Substitutions in a nanobody designed against SpaS

The target is the surface presentation of antigens protein SpaS domain protein from Enterobacteriaceae.

Target sequence: MHIEILSEQTKSDIRNSKLVVMNPTHIAIGIYFNPEIAPAPFISLIETNQCALAVRKYANEVGIPTVRDVKLARKLYKTHTKYSFVDFEHLDEVLRLIVWLEQVENTH

Starting nanobody, numbered sequentially along the chain rather than by an antibody scheme: QVQLQESGGGLVQPGGSLRLSCAASGLTYSYPVMGWFRQAPGKEREFVAMIFWFGDFTDYADSVKGRFTISRDNGKNTVYLQMDSLKPEDTAVYYCAALRPFSSNHRRPENYDSWGQGTQVTVSS

Structure prediction before any mutation:
Amino acid sequence: MHIEILSEQTKSDIRNSKLVVMNPTHIAIGIYFNPEIAPAPFISLIETNQCALAVRKYANEVGIPTVRDVKLARKLYKTHTKYSFVDFEHLDEVLRLIVWLEQVENTH
Amino acid sequence: QVQLQESGGGLVQPGGSLRLSCAASGLTYSYPVMGWFRQAPGKEREFVAMIFWFGDFTDYADSVKGRFTISRDNGKNTVYLQMDSLKPEDTAVYYCAALRPFSSNHRRPENYDSWGQGTQVTVSS
């Protein structure tokens, strides 16, 4: 897909993300997480359809992990706004995904 | 707990500019999201702008987009709101505020734990 449809702000948001949660052709949810700075994971981007596809392509090019989780992507899309924290209801699910990702990255 | 103090308000003519400052102290590490809100007489507080540490995340109300710029000084606990092309409808008390962790919507004032005392901005010919 064409990454040139992404704004420079969205590209920056992707580069700042810990991971992107995907419902592959419909939703991209960026997750920022730095426990030294913020007490909770933070929604760095929300994109849909063609923009979501472009997010996946750009994330891959700049080395930001993408994770397919259709149910989580849908839940976050329905209940969160861009540039807001992950709430208590979804915190454990998001943190487990981050921990899993860090373990995978550390074992190679 | 974070303590917030606004400054920089005043009287300006339409088309003028002001820069507001919000100094934060206390447990600032727990509050990486800061916002500016405003309240005109007889109206509810309304969202103006938001900034997050690191990652350069910012958001603006449609009514101020392109005219206002929120920023943060590196190495200081101070947030700025640069207000350009001011209009009479921008007249309000401006408040800075810190977003409660785990809040899923930064545009809602009820999601903010700490508020400054406010600084008056008046745009009048």
């Amino acid at each position: 897909m064409h990454i040139e449809i992404l704004s420079e702000q969205t590209k920056s948001d992707i580069r700042n993300s810990k991971l992107v949660v995907m419902n592959p052709t419909h939703i991209a949810i960026g997750i920022y997480f730095n426990p030294e700075i913020a007490p909770a994971p933070f929604i760095s981007l929300i994109e849909t359809n063609q923009c979501a596809l472009a997010v996946r392509k750009y994330a891959n090019e700049v080395g930001i992990p993408t994770v397919r989780d259709v149910k989580l992507a849908r839940k976050l899309y329905k209940t969160h706004t861009k540039y807001s924290f992950v709430d208590f209801e979804h915190l454990d699910e998001v943190l487990r995904l981050i921990v899993w990702l860090e373990q995978v990255e550390n074992t190679h | 707990q974070v303590q917030l103090q606004e400054s920089g308000g005043g009287l300006v003519q339409p088309g003028g500019s002001l820069r507001l400052s919000c100094a934060a102290s206390g447990l600032t590490y727990s509050y990486p999201v800061m916002g500016w809100f405003r309240q005109a007489p007889g109206k509810e507080r309304e969202f103006v702008a938001m900034i997050f540490w690191f990652g350069d995340f910012t958001d603006y109300a449609d009514s101020v987009k392109g005219r206002f710029t929120i920023s943060r000084d590196n190495g200081k606990n101070t947030v700025y709101l640069q207000m350009d092309s001011l209009k009479p409808e921008d007249t309000a008390v401006y408040y800075c505020a810190a977003l409660r962790p785990f809040s899923s919507n930064h545009r809602r004032p009820e999601n903010y734990d700490s508020w400054g005392q406010g600084t008056q901005v008046t745009v009048s010919s």

All structures and changes in binding described here are computed predictions, and none has been confirmed by measurement.

The first step is G55L, in CDR2 of the binder, where Gly55 makes no steady contact with the target. Given this substitution, the binder is predicted to bind better. Leu55 packs against target Asn16 and Tyr32, while the binder's Phe57 gives up its own contact with Asn16. The leucine probably covers surface that glycine leaves bare, and G55L enters the working design.

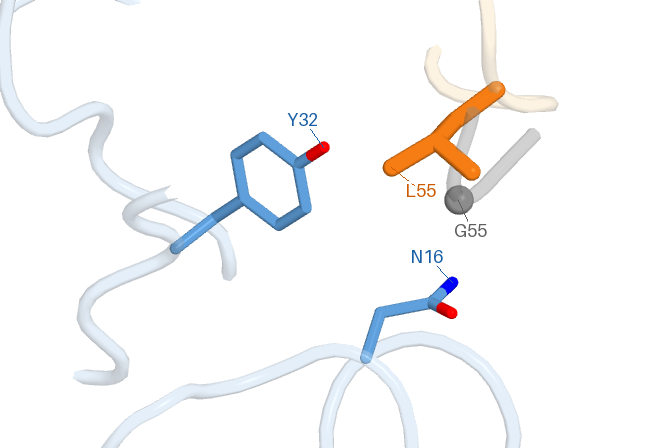
G55L beside target Asn16 and Tyr32, with the old side chain gray, the new one orange and target residues blue. Dashes in these pictures mark polar contacts in a single prediction; a bond that most other predictions lack is treated as absent in the text.

The next step is H106N, in CDR3. His106 packs on target Tyr83 and hydrogen-bonds to Ser84 and to the backbone of Lys82 and Tyr83. With asparagine installed, the binder is predicted to be far inferior. Asn106 keeps the bonds to that backbone and adds others to target Thr81, but loses the Ser84 bonds and the ring packing. In this setting the new contacts apparently fail to replace the old, and histidine stays.

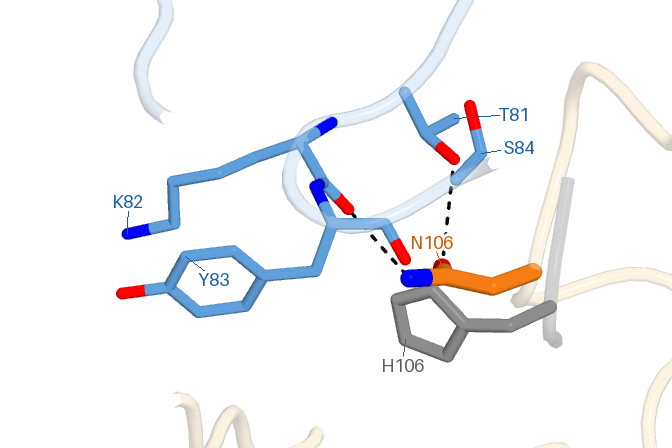
H106N with target Thr81, Lys82, Tyr83 and Ser84.

F52S changes a CDR2 ring that lies against target Tyr32, Ile37 and Phe42. The computed result is a large loss in affinity. No reliable bound structure emerges, plausibly because a small, polar serine cannot cover this hydrophobic patch. Phe52 is retained.

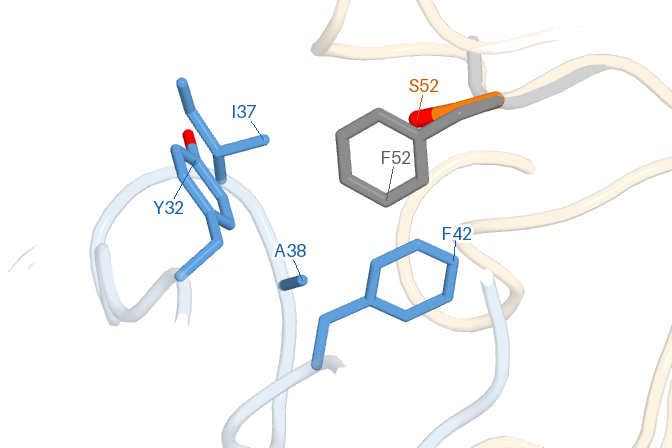
F52S laid onto the earlier design's pose, with target Tyr32, Ile37, Ala38 and Phe42.

P32I and F57L are made together. The binder's Pro32, in CDR1, rests on target Ala38, Pro39 and Phe85, and its Phe57 spans Asp13, Tyr32, Phe42, Ser44 and Tyr83. Carrying both, the binder is expected to bind far worse than the working design. Its placement becomes uncertain. Loss of proline's rigidity or of the broad aromatic ring could be responsible, and neither substitution is kept.

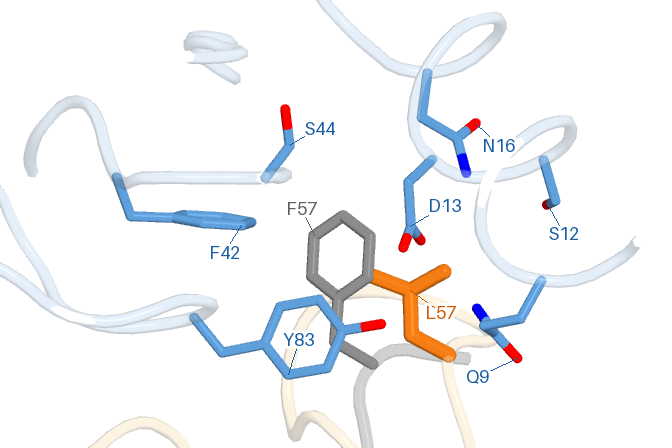
F57L among target residues including Asp13, Phe42, Ser44 and Tyr83.

S30G removes a CDR1 side chain that only grazes target Pro39. The change is predicted to make the nanobody bind better. Gly30 forms a backbone-to-backbone hydrogen bond with target Ile37, and the binder's Tyr29, Pro32 and Phe102 gain packing on Glu36, Ile37 and Pro39, respectively, although Pro32 leaves Pro39 and the binder's Ser104 loses a bond to Ser84. Glycine's conformational freedom may let CDR1 settle closer to the target loop. S30G joins G55L in the working design.

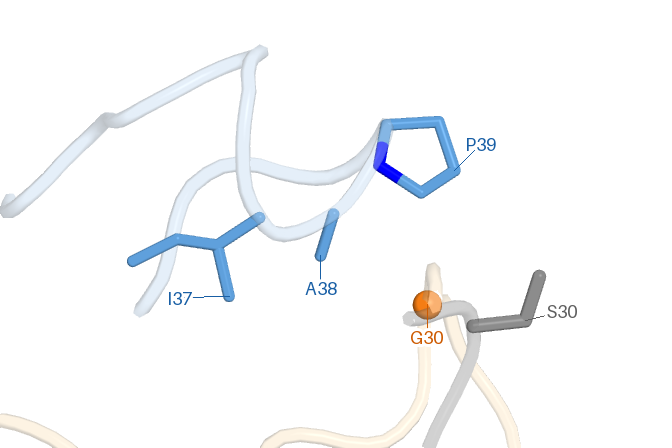
S30G next to target Ile37, Ala38 and Pro39.

The following step pairs F52I with D56Y in CDR2. Phe52 now packs on target Tyr32 and Phe42. Asp56 hydrogen-bonds to target Ser12 and, through its backbone, to Gln9, while lying near the like charge of Asp13. The modelled pair comes out far behind the working design. Ile52 keeps Phe42 but trades Tyr32 for Tyr83, and Tyr56 merely brushes Gln9. Any relief of charge repulsion seems outweighed by the lost ring or hydrogen bonds, and the pair is dropped.

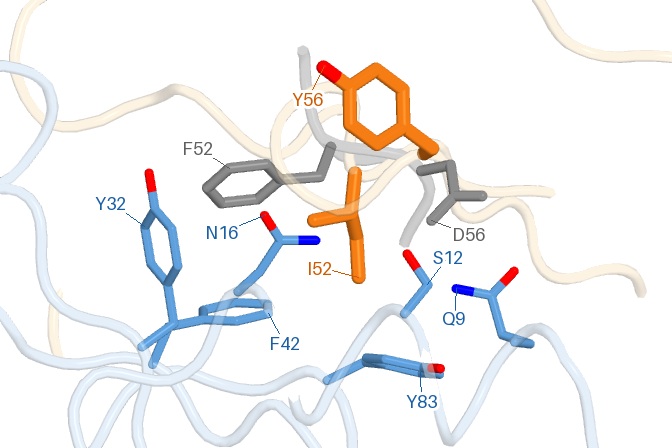
F52I and D56Y with target Gln9, Ser12, Tyr32, Phe42 and Tyr83.

Y29K replaces a CDR1 tyrosine that lies along the target loop from Glu36 to Pro39 and hydrogen-bonds to the backbone of Pro35. Given lysine here, the binder is expected to bind worse. Lys29 makes only glancing contact with target Glu36 and Ile37, and the bond from the binder's Gly30 to Ile37 disappears. A flat ring seems to suit this loop better than a flexible positive side chain, despite the nearby glutamate. Tyr29 remains.

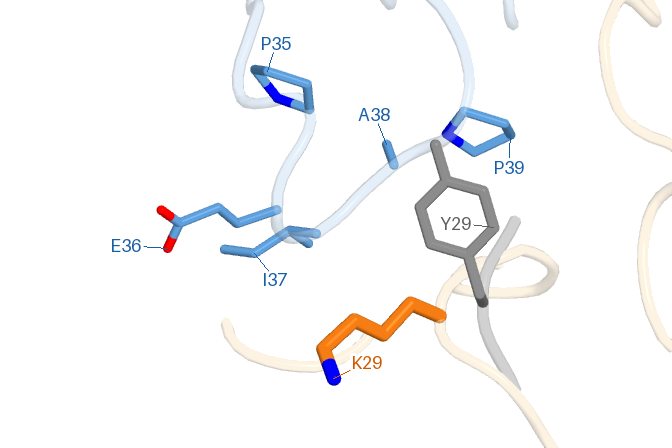
Y29K along the target loop from Pro35 to Pro39.

L55T and F102A are introduced in one step. Leu55 contacts target Asn16 and Tyr32, while Phe102, in CDR3, packs among Pro39, Ala40, Asp87, Phe88 and Leu91. With both installed, the binder is predicted to be markedly inferior. The model finds no dependable way to dock it. Both substitutions remove hydrophobic bulk, so their shares in the loss cannot be separated, and both are discarded.

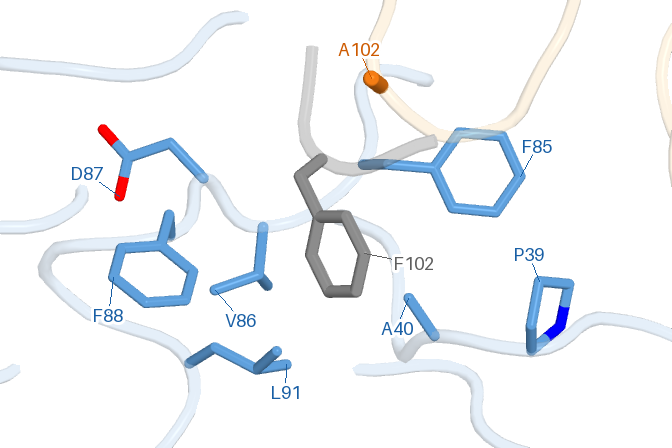
F102A with target residues including Pro39, Ala40, Phe88 and Leu91.

T58F and D59S alter neighboring CDR2 residues, each in only faint contact with target Tyr83. The computed affinity is about unchanged. Phe58 skims target Gln9 and Tyr83, and Ser59 stays at the margin of Tyr83. Neither appears to engage the target enough to matter, and the working design is left as it is.

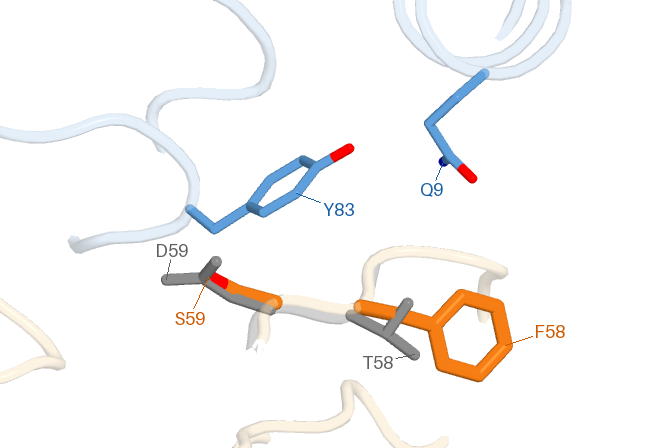
T58F and D59S near target Gln9 and Tyr83.

F102L changes only the CDR3 ring seated among target Pro39, Ala40, Asp87, Phe88 and Leu91. Carrying leucine, the binder is expected to bind far worse than the working design. No convincing complex is obtained. Hydrophobicity alone seems insufficient at this site, which may require the size and flat shape of phenylalanine, and the substitution is set aside.

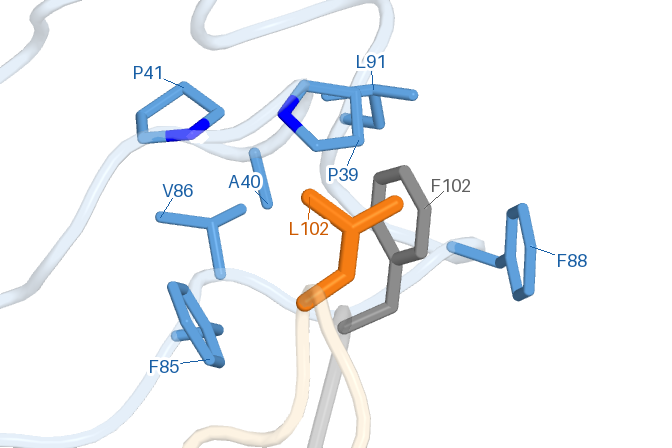
F102L laid onto the earlier design's pose, with target residues including Pro39, Ala40, Phe88 and Leu91.

F102Y adds a hydroxyl to the same ring, which faces target Phe88, Leu91 and their neighbors. This is predicted to make the nanobody bind much worse. The bound arrangement is again unresolved. The hydroxyl may lack room or a hydrogen-bonding partner, which, taken with the leucine result, suggests a close-fitting, nonpolar site. Phe102 stays.

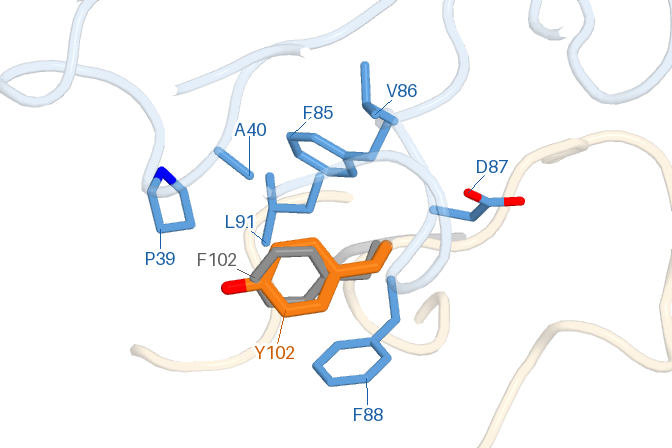
F102Y with target residues including Pro39, Asp87, Phe88 and Leu91.

N105H concerns a CDR3 asparagine that packs on target Thr81. When modelled, the variant falls far behind the working design. His105 still touches Thr81, so the local contact does not explain the result. Elsewhere the binder's Gly30 and Pro32 lose target Ile37, and its Leu55 loses Asn16, hinting at a shift of the whole nanobody. Asn105 is kept.

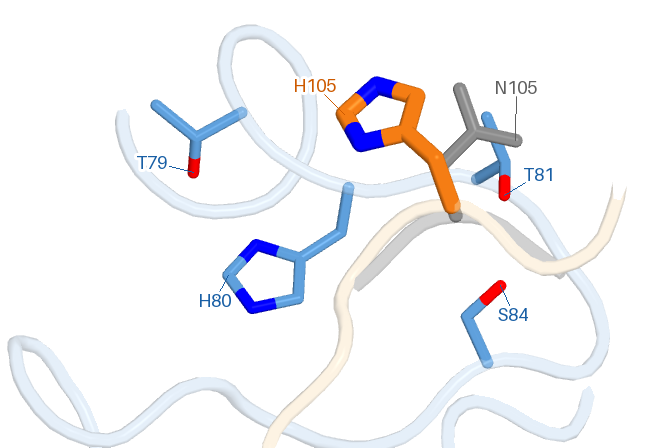
N105H with target Thr79, His80, Thr81 and Ser84.

D56G removes the CDR2 aspartate that hydrogen-bonds to target Gln9 and Ser12 and sits close to Asp13. Given this substitution, the binder is expected to bind far worse. Gly56 has no lasting contact with the target. The aspartate's polar contacts, or its influence on the shape of the loop, probably outweigh the nearby like charge, and it remains in place.

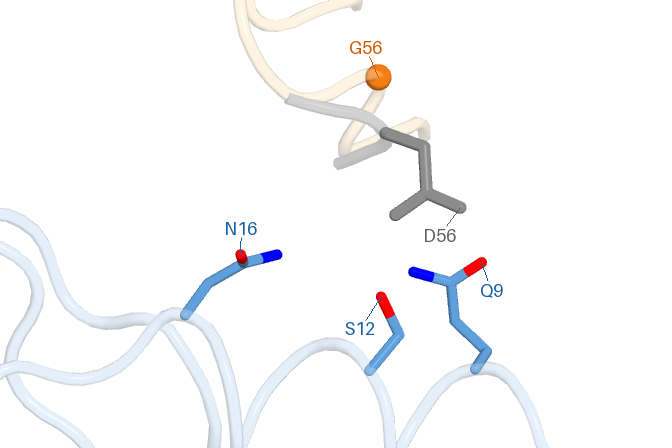
D56G near target Gln9, Ser12 and Asn16.

H106Y returns to the CDR3 histidine that rests on target Tyr83 and bonds with the stretch from Lys82 to Ser84. With tyrosine installed, the binder is predicted to be greatly inferior. It cannot be placed on the target with confidence. The longer side chain probably cannot reproduce the short-range bonds to the target backbone that both histidine and asparagine make, and it is not adopted.

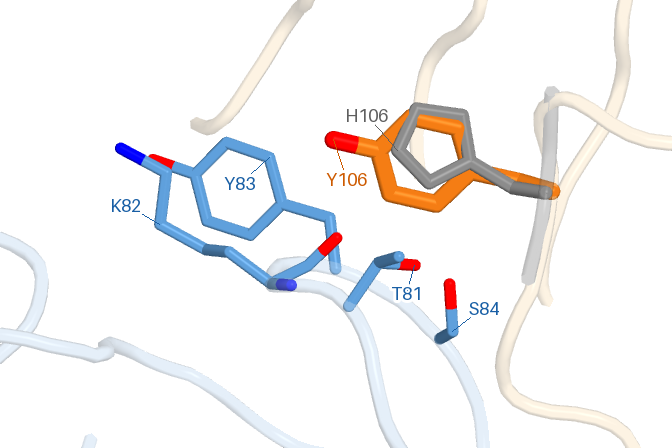
H106Y laid onto the earlier design's pose, with target Thr81 to Ser84.

Y31H in CDR1 is combined with P101S in CDR3. Tyr31 just reaches target Ile37, and Pro101 lightly touches Pro39 and Phe85. The computed outcome is a large loss in affinity, with no well-defined complex. Such slight contacts do not account for it. Either residue may help shape its loop, with Pro101 perhaps positioning the binder's Phe102, and both original residues stay.

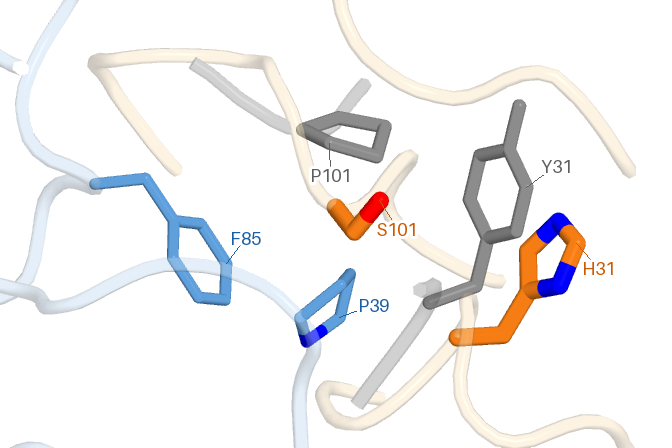
P101S and Y31H, with target Pro39 and Phe85.

S104N enlarges a CDR3 serine that packs on target His80, hydrogen-bonds to the backbone of Thr79 and uses its own backbone to bond with Thr81. Carrying asparagine, the binder is expected to bind far worse than the working design. No trustworthy pose is found. Where the two backbones approach so closely, there is probably room for only a small side chain. Ser104 is retained.

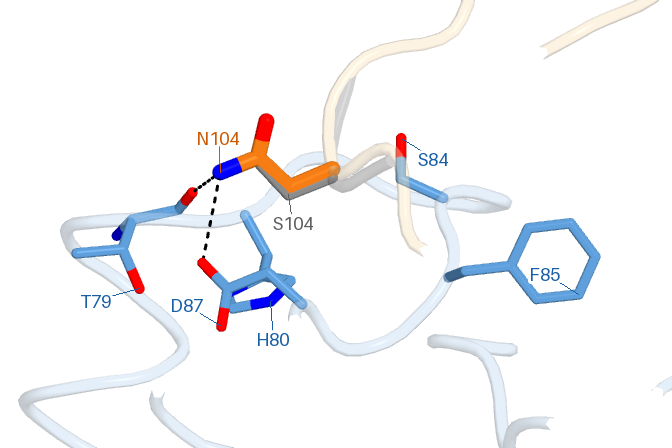
S104N with target residues including Thr79, His80 and Ser84.

F57V shortens the CDR2 side chain that covers target Asp13, Asn16, Tyr32, Phe42, Ser44 and Tyr83. The change is predicted to make the nanobody bind worse. Val57 reaches only Tyr83, and added contacts from the binder's Tyr29 to target Pro35 and Ala38 do not appear to compensate. Valine is presumably too short to bridge the helix and strands that meet here, so phenylalanine stays.

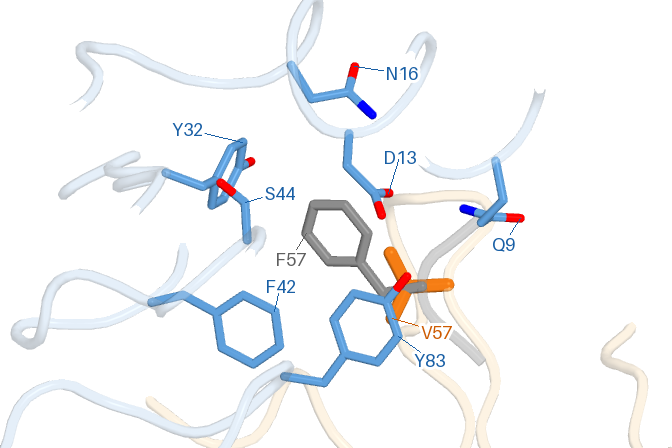
F57V with target residues including Asp13, Tyr32, Phe42 and Tyr83.

L99V and P101G are made together in CDR3, where Leu99 packs on target Phe85 and Pro101 sits at the fringe of Pro39 and Phe85. The modelled variant lands far behind the working design. Its binding mode is left undetermined. Shorter reach toward Phe85 or a looser loop could be the cause, and neither substitution is carried forward.

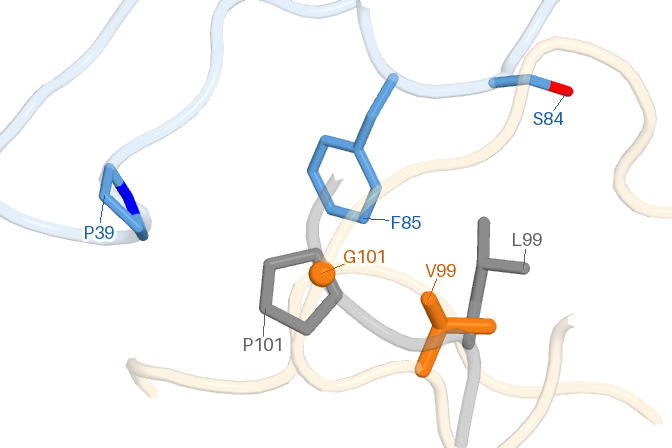
P101G and L99V laid onto the earlier design's pose, with target Pro39, Ser84 and Phe85.

T58Y is paired with H106N. Thr58 is barely in contact with target Tyr83, whereas His106 packs on it and hydrogen-bonds from Lys82 to Ser84. Given both substitutions, the binder is predicted to bind better. Tyr58 packs on target Gln9 and takes over the backbone hydrogen bond to it from the binder's Asp56, while the binder's Asp59 now packs on Tyr83. Asn106 bonds to the backbone of target Lys82 and Tyr83 and, through its own backbone, to Thr81 and Ser84, a link to Ser84 that it lacked earlier. H106N alone was computed to be strongly unfavorable before S30G was present, so its effect seems to depend on context, and neither substitution can be credited separately. Both enter the working design.

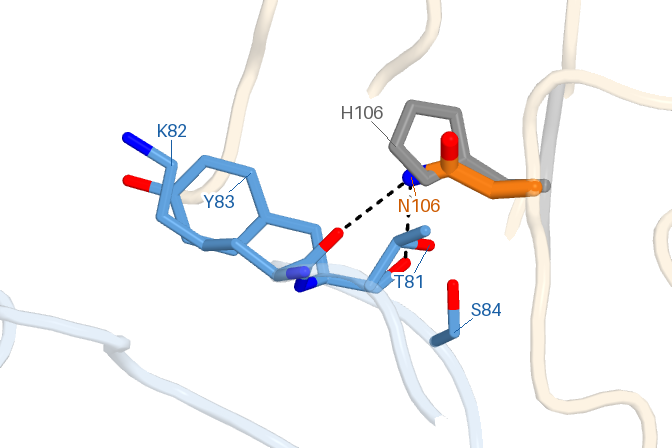
H106N beside target Thr81, Lys82, Tyr83 and Ser84.

The best design overall carries S30G, G55L, T58Y and H106N. It is predicted to bind far better than the starting nanobody, and its interface is modelled with confidence.

Final sequence: QVQLQESGGGLVQPGGSLRLSCAASGLTYGYPVMGWFRQAPGKEREFVAMIFWFLDFYDYADSVKGRFTISRDNGKNTVYLQMDSLKPEDTAVYYCAALRPFSSNNRRPENYDSWGQGTQVTVSS

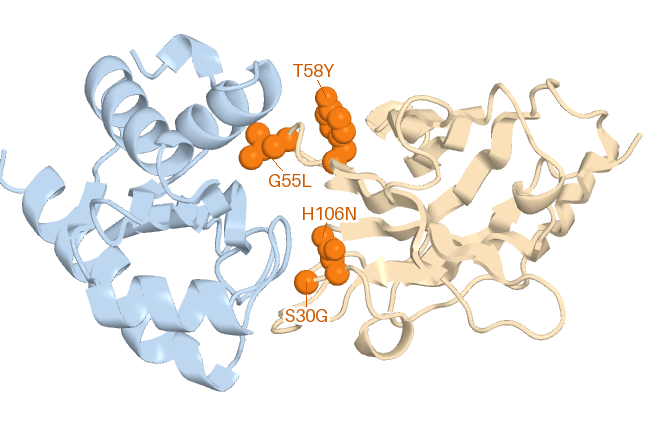
The final complex, with the target pale blue, the binder pale orange and side chains that differ from the start as orange spheres.

Against this target, the predictions favor an interface carried by aromatic side chains. The binder's Phe102 fills the site around target Phe88 and Leu91, Phe52 and Phe57 cover Tyr32 and Phe42, and Tyr29 lies along the loop from Pro35 to Pro39. Around these, the models prefer glycine at binder position 30 for a close approach to target Ile37, and leucine at 55 to reach Asn16 and Tyr32. Along the target stretch from Thr79 to Phe85, they favor backbone pairing through binder positions 103 and 104 and compact polar side chains, with serine at 104, asparagine at 105, and histidine or, alongside Tyr58 and Gly30, asparagine at 106.

The predictions argue against shrinking the main aromatic residues, adding a hydroxyl at binder position 102, or enlarging positions 104 to 106. They also discourage removing Asp56 simply because it lies near a like charge. The binder's Tyr31, Pro32, Leu99 and Pro101 are safest left alone, although the evidence for each comes only from paired substitutions.